# Reading a minibinder interface on a MarR family regulator

The surface this binder covers is a mostly helical patch, with an adjoining loop, on a bacterial MarR family transcriptional regulator. It mixes hydrophobic, aromatic and charged side chains. Every structure and binding effect described here is computed, not measured.

Target sequence: MTNDEIPEDVKRLISDRIDSVAQLEAIVLLHASPEQEWRLETVASRLYVSPRDATELLAILRQRGLLVASGDTEVVYRYGPSSDELARTVDRLVETYKQRLIPITKLIHSKPSRNVQRFADAFIMRRDG

The starting minibinder, 63 residues long: MSEESEEEISIMEFMIELAILALRKGLQYIDQLQDEEYVGPEIREKAEQIKEILEEYLEKAQQ

The predicted pose of the binder on its target:
């Protein structure tokens, strides 16, 4: 009865800041060890994503206030939400993802910002079907 | 291109994304198990063979 509900603040967090399952997987990884600093190559190896994808997703997550970067020559990242409220929402996202993997991944897949053309096409099909 | 064809393409893309996620998580779990438990060389060699197969499928799924 209650096993399919995603909290509204988690939905908004995904809508606002998470464009891909790979971004979410990186959040989960760094959230689990919040004091650990990570090079992009280590994140790429741990998550089995390409170094190019790791570079891009870490930069986006930092820009969006979920990670903190430091260092000049060799940039490292750690978990670091920009506010306590965001941190609490990320805690709920991580827990919801563990409980509801498919609903969370489906929500990310359906986002307009990820697939504007395909979102529009899917939306039209749902209305017609 | 029909509306049913576009919905089928969207569902197929989501299933591919889930397959990629499952392959990545499987690889991560094999790594985690070997980190958390001492395994002998024969089991470790088999685990690496399994990972090589999964990595091959992961590469194909992304093409």
């Amino acid at each position: 009865m209650t096993n399919d509900e995603i909290p509204e603040d988690v939905k908004r967090l995904i809508s606002d800041r998470i464009d891909s399952v790979a971004q979410l997987e990186a959040i989960v990884l760094l959230h689990a060890s919040p004091e650990q600093e990570w090079r992009l190559e280590t994140v790429a190896s741990r998550l089995y994503v390409s170094p190019r994808d790791a570079t891009e997703l870490l930069a986006i997550l930092r820009q969006r206030g979920l990670l903190v970067a430091s260092g000049d020559t060799e940039v490292v990242y750690r978990y670091g939400p920009s506010s306590d409220e965001l941190a609490r929402t990320v805690d709920r996202l991580v827990e919801t993802y563990k409980q509801r993997l498919i609903p969370i991944t489906k929500l990310i897949h359906s986002k307009p910002s990820r697939n504007v053309q395909r979102f529009a096409d899917a939306f039209i099909m749902r209305r017609d079907g | 291109m029909s509306e049913e064809s576009e919905e089928e393409i969207s569902i197929m893309e989501f299933m591919i994304e889930l397959a990629i996620l499952a392959l990545r998580k499987g690889l991560q779990y094999i790594d985690q198990l070997q980190d958390e438990e001492y395994v002998g060389p024969e089991i470790r060699e088999k685990a690496e063979q399994i990972k090589e197969i999964l990595e091959e499928y992961l590469e194909k799924a992304q093409q």

Mutations always refer to the binder, and lie in its first helix unless stated otherwise. Each round is compared with the working design, the best so far, which is initially the starting sequence.

## Round 1: K25W

Give me a call on K25W: keep, cut, or indifferent?

Result: Cut; predicted binding worsens. The binder's K25 forms a salt bridge with target E25 and rests against target L101. Tryptophan hydrogen-bonds to that glutamate and lies against it, target Y97 and L101, while binder L18 gains contact with target I102. The extra packing apparently cannot make up for the lost charge pair.

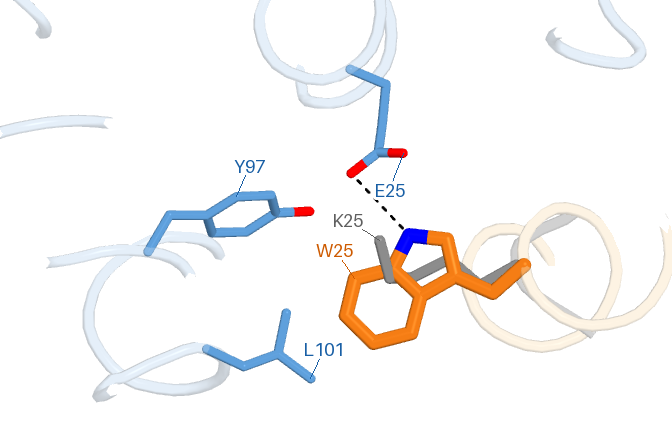
K25W beside target E25, Y97 and L101, with the old side chain gray, the new one orange and target residues blue. In every panel, a dashed line is a polar contact in that particular model; the text counts only contacts that most of the models share.

## Round 2: Q28E

Does Q28E lose or gain affinity relative to the working design?

Result: It loses a great deal of predicted affinity. Binder Q28 sits against target L47 and Y48, and with glutamate no reliable bound arrangement emerges. The two side chains are similar in shape, so the likely problem is a negative charge pressed against a largely nonpolar surface.

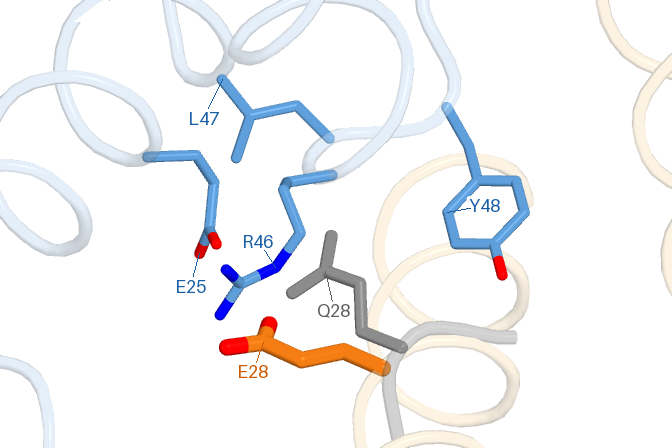
Q28E with target E25, R46, L47 and Y48.

## Round 3: E3Q

Is E3Q better, worse, or the same as the working design for binding the target?

Result: About the same, by prediction. Neither side chain makes lasting contact with the target from this spot near the binder's N-terminus, which probably explains why the charge matters little. E3 stays.

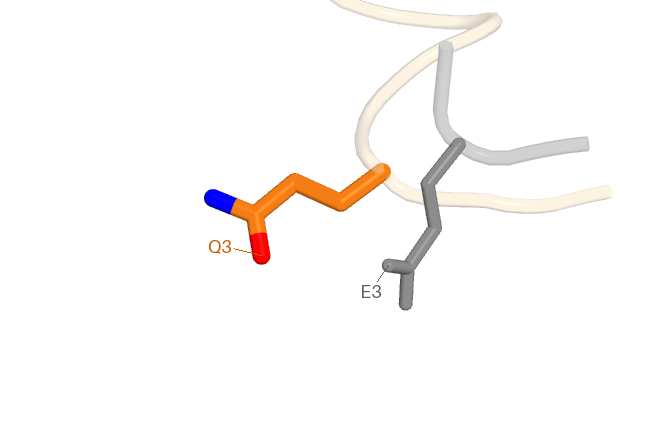
E3Q, with the old binder overlaid on the new pose and no target residue close enough to draw.

## Round 4: K25G

Does K25G lose affinity for the target?

Result: Yes, predicted affinity falls sharply, and the binder cannot be placed with confidence. Glycine has no side chain to pair with target E25 or cover target L101. Its flexibility may also weaken the helix.

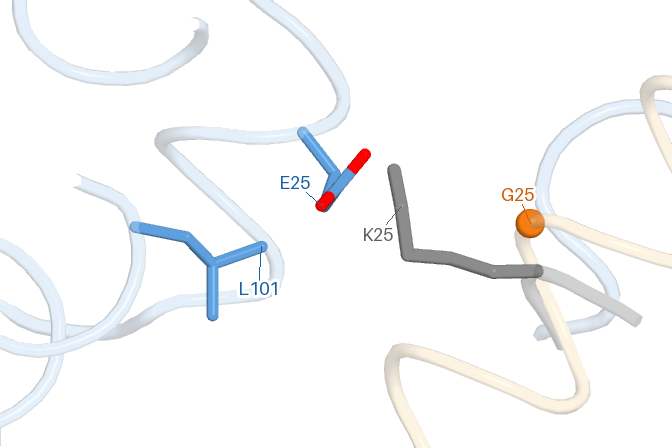
K25G with target E25 and L101.

## Round 5: S10A

Would you expect S10A to help this binder engage the target?

Result: No, it should hinder engagement. Binder S10 grazes target H109 and R118, whereas alanine only brushes H109. The hydroxyl may be useful at this polar edge, though such faint contacts do not fully explain the loss.

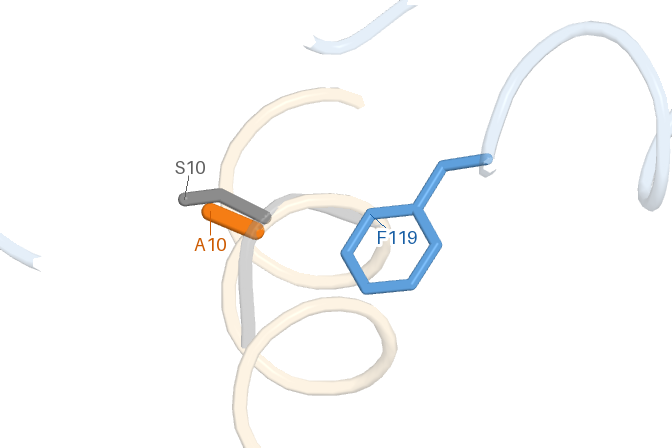
S10A near target F119, with the old binder overlaid on the new pose.

## Round 6: L21G and K51I

What is your call on L21G with K51I: keep, cut, or indifferent?

Result: Cut; predicted binding is far worse, with no dependable pose. Binder L21 nestles among target V21, E25 and L101, while binder K51, in the second helix, hydrogen-bonds to target Y48. Glycine would leave a cavity and isoleucine cannot form that bond, but their separate costs are unknown.

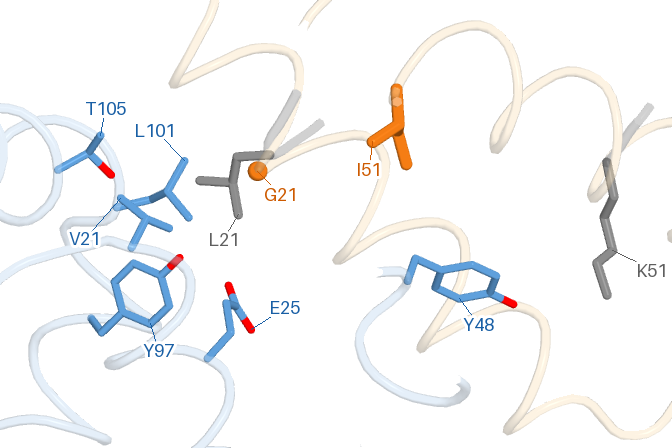
L21G and K51I with target V21, E25, Y48, Y97, L101 and T105.

## Round 7: L21I and R24E

Do L21I and R24E together lose or gain affinity?

Result: They lose heavily in the prediction, and the docking becomes uncertain. Binder R24 hydrogen-bonds to the backbone of target Y48 and lies along Y48 and V49. Glutamate cannot donate that bond, and isoleucine's branch near the backbone may fit the site of binder L21 poorly. Either could be responsible.

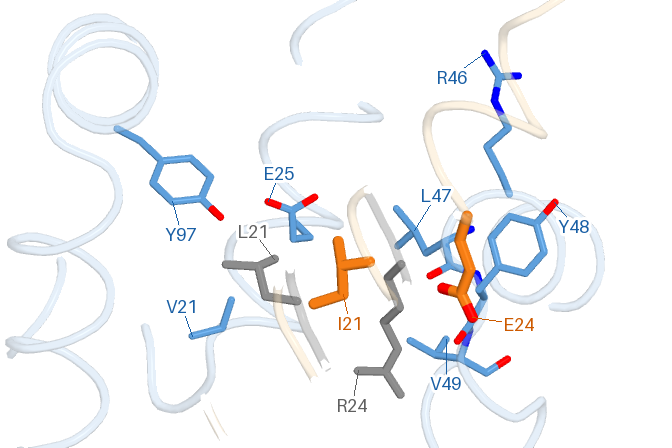
L21I and R24E, overlaid on the earlier pose, with target V21, E25, Y48 and V49 among the neighbors.

## Round 8: E17Q and Q28T

Is the variant with E17Q and Q28T better, worse, or the same?

Result: Far worse in the model, which finds no convincing placement. Binder E17 hydrogen-bonds to target H109, rests against it and forms a salt bridge with target R114. Glutamine removes the charge, while the shorter threonine at 28 may not reach target L47 and Y48. This pairing cannot separate the two effects.

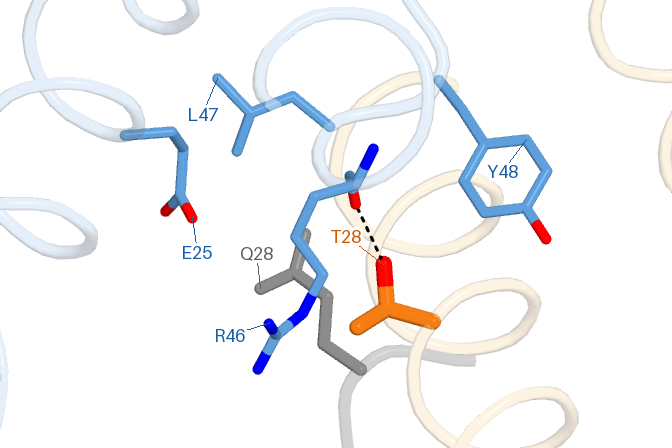
Q28T with target E25, R46, L47 and Y48.

## Round 9: K25L

Does K25L give up affinity for the target?

Result: Yes, much of the predicted affinity goes, along with any well-defined pose. Leucine might suit target L101, but it offers nothing to target E25. Together with tryptophan and glycine, it suggests that this position needs a polar partner for the glutamate, preferably a positive one.

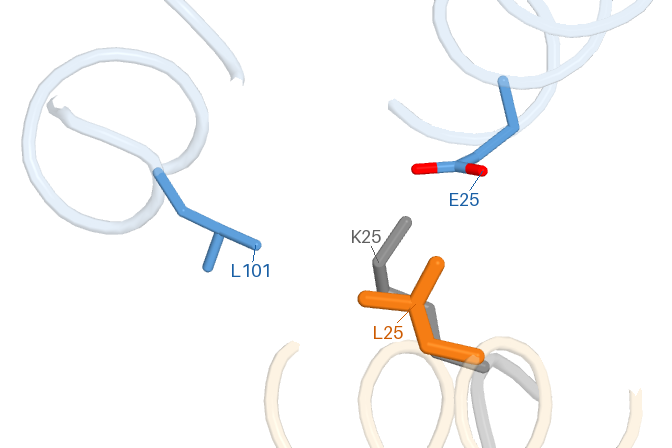
K25L with target E25 and L101.

## Round 10: Q32D

Would you expect Q32D to help the binder engage?

Result: Yes, it should help. Binder Q32 has no persistent target contact, but aspartate forms a salt bridge with target R46. The new charge pair seems to outweigh the accompanying loss of the hydrogen bond from binder K51 to target Y48. Q32D joins the working design.

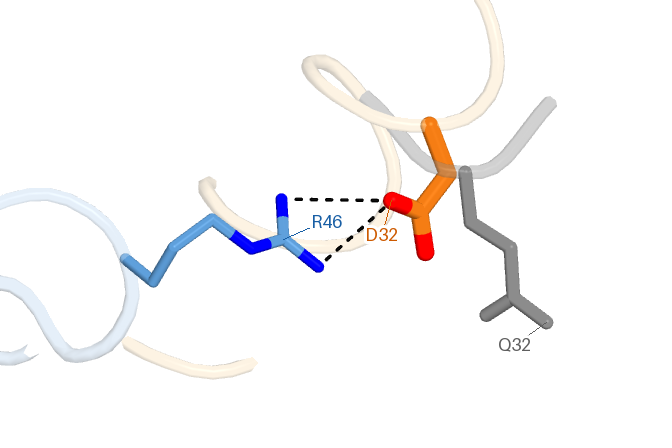
Q32D with target R46.

## Round 11: L21F and D31L

Keep, cut, or indifferent: how do you call L21F with D31L?

Result: Cut; computed binding is much worse and the pose is unresolved. Phenylalanine may crowd the site that binder L21 fills among target V21, E25 and L101. Binder D31 both touches and hydrogen-bonds to target Y48, and leucine cannot keep that bond. Neither mutation can be blamed alone.

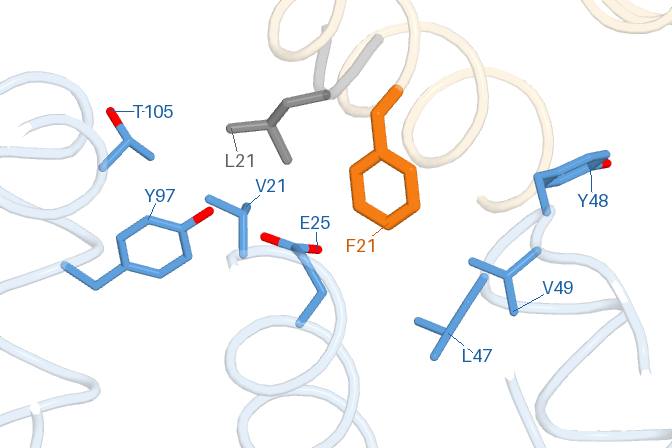
L21F, overlaid on the earlier pose, with target V21, E25, Y97 and T105 among the neighbors.

## Round 12: E6F

Does E6F lose or gain affinity against the working design?

Result: Neither; predicted affinity is about level. Binder E6 has no stable contact, while phenylalanine settles against target F119 and F123. Aromatic rings suit one another, yet these contacts bring no clear benefit, for reasons they do not reveal. E6 stays.

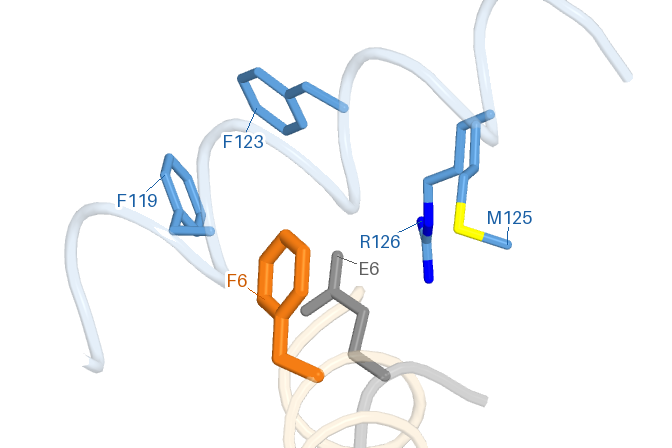
E6F with target F119, F123, M125 and R126.

## Round 13: L27A

For binding the target, is L27A better, worse, or the same?

Result: Far worse, as modelled. Alanine still touches target Y48, as leucine does, but the binder shifts position. Binder D31 gains a salt bridge with target R46, and binder L58 meets Y48. These additions do not compensate, suggesting that leucine's bulk helps seat the helix against the tyrosine.

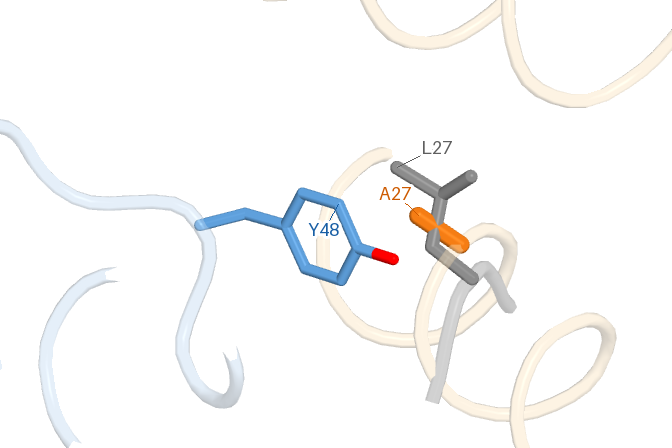
L27A with target Y48.

## Round 14: F14S

Does F14S cost the binder affinity?

Result: Yes, the predicted loss is large. The ring of binder F14 spreads across target T105, K106 and H109, whereas serine holds no lasting contact. A small polar side chain presumably leaves this stretch of target helix uncovered.

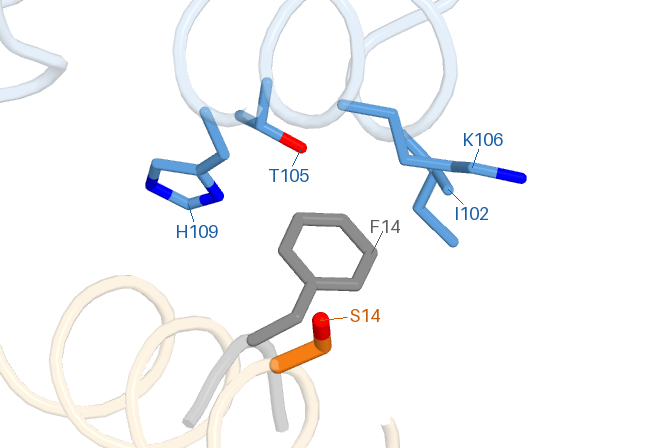
F14S with target I102, T105, K106 and H109.

## Round 15: L21Y

Should L21Y help the binder engage the target?

Result: No, it should hinder engagement severely, and no trustworthy pose is found. Tyrosine is probably too bulky or too polar for the space among target V21, E25 and L101. This round isolates position 21, and agrees with the paired variants in favoring leucine.

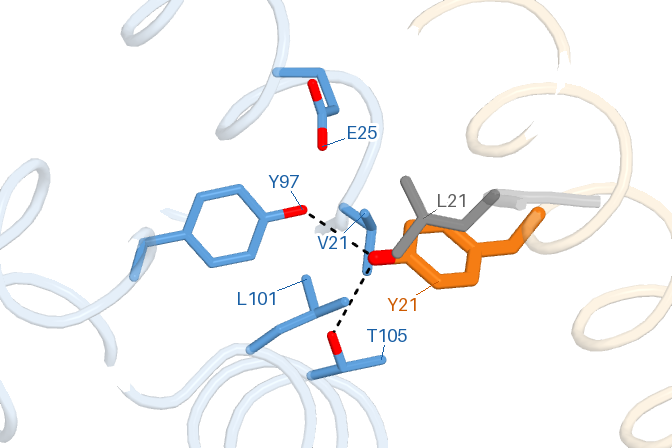
L21Y with target V21, E25, Y97, L101 and T105.

## Round 16: E17D and R24H

Give me a call on E17D with R24H: keep, cut, or indifferent?

Result: Cut; predicted binding drops steeply and the binder's position is uncertain. Aspartate keeps the charge but may fall short of target H109 and R114. Histidine may likewise lack arginine's reach to the backbone of target Y48. Lost length is plausible at either site, but neither is tested alone.

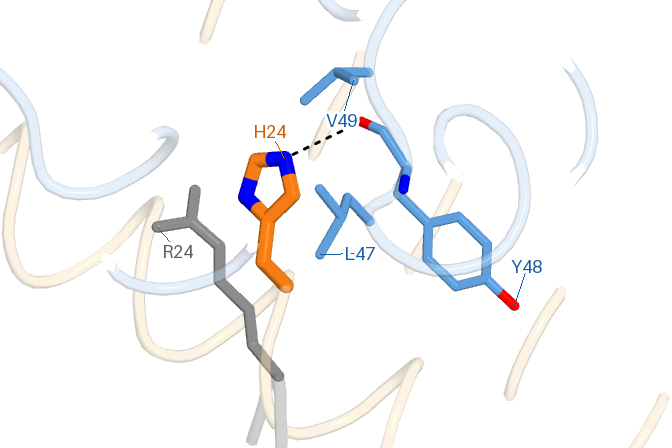
R24H with target L47, Y48 and V49.

## Round 17: I9V

Does I9V lose or gain affinity?

Result: Neither gain nor loss is evident in the prediction. Isoleucine and valine both lack sustained target contact here, so trimming a carbon appears to matter little. I9 stays.

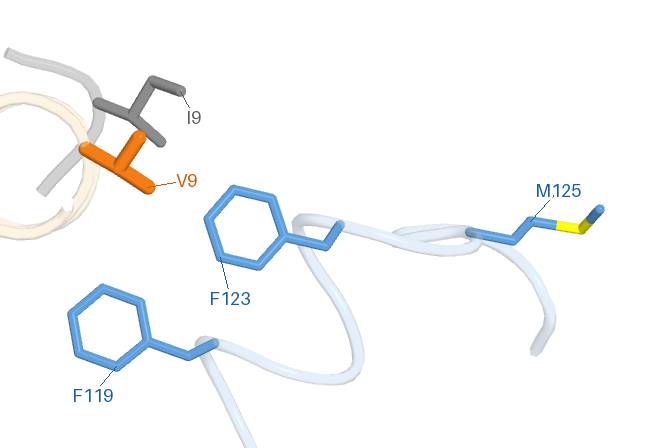
I9V with target F119, F123 and M125.

## Round 18: R24E and K25E

Is R24E with K25E better, worse, or the same as the working design?

Result: Far worse by computation, without a credible bound pose. Reversing both charges removes the hydrogen-bond donor for the backbone of target Y48 and the salt-bridge partner for target E25. Repulsion from that target glutamate may add to the damage, though each mutation's share is unknown.

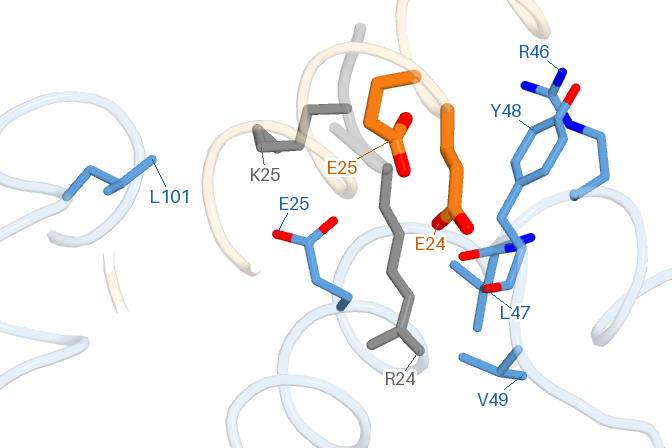
R24E and K25E, overlaid on the earlier pose, with target E25, R46, L47, Y48, V49 and L101.

## Round 19: I11E and K25R

Does the variant with I11E and K25R lose affinity?

Result: No, it gains predicted affinity. Arginine preserves the salt bridge to target E25 but gives up lysine's contact with target L101, and binder L18 now leans against target I102 and T105. Position 11 has no regular target contact before or after. Arginine fits the apparent preference for positive charge at 25, but the gain belongs to the pair. Both join the working design.

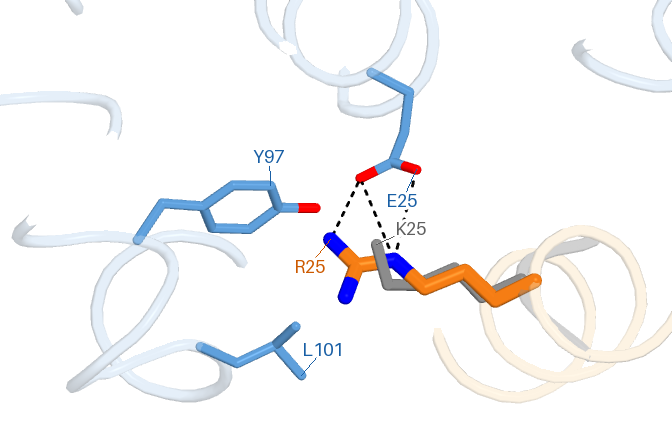
K25R with target E25, Y97 and L101.

## What this target wants

The best design overall carries I11E, K25R and Q32D. It is predicted to bind far better than the start, with a confidently modelled interface.

Final sequence: MSEESEEEISEMEFMIELAILALRRGLQYIDDLQDEEYVGPEIREKAEQIKEILEEYLEKAQQ

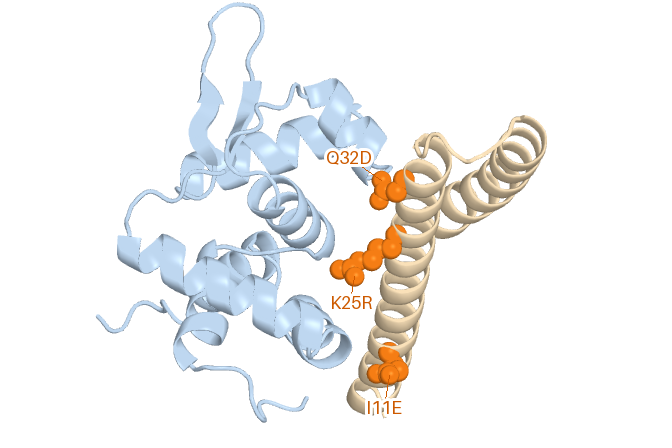
The final complex, with the target pale blue, the binder pale orange and side chains that differ from the start as orange spheres.

The predictions favor a first helix with well-fitted hydrophobic side chains: a large ring at 14 over target T105, K106 and H109, leucine at 21 among target V21, E25 and L101, and leucine at 27 against target Y48. Binder L18 extends this surface to target I102 and T105.

They also favor matched polar groups: lysine or arginine at 25 for target E25, aspartate at 32 for target R46, and serine at 10, which hydrogen-bonds to target H109 in the final model. Binder R24, Q28, D31 and the second helix's E55 gather around target Y48, with the backbone of Q28 also bonding to target R46. The case for keeping binder E17, R24 and D31 rests on paired mutations, and E17 is not among the final contacts.

The predictions argue against shrinking 14 or 27, replacing leucine at 21, removing the positive charge at 25, or placing glutamate at 28. The changes tried at 3, 6 and 9 make little computed difference, even when they add contacts.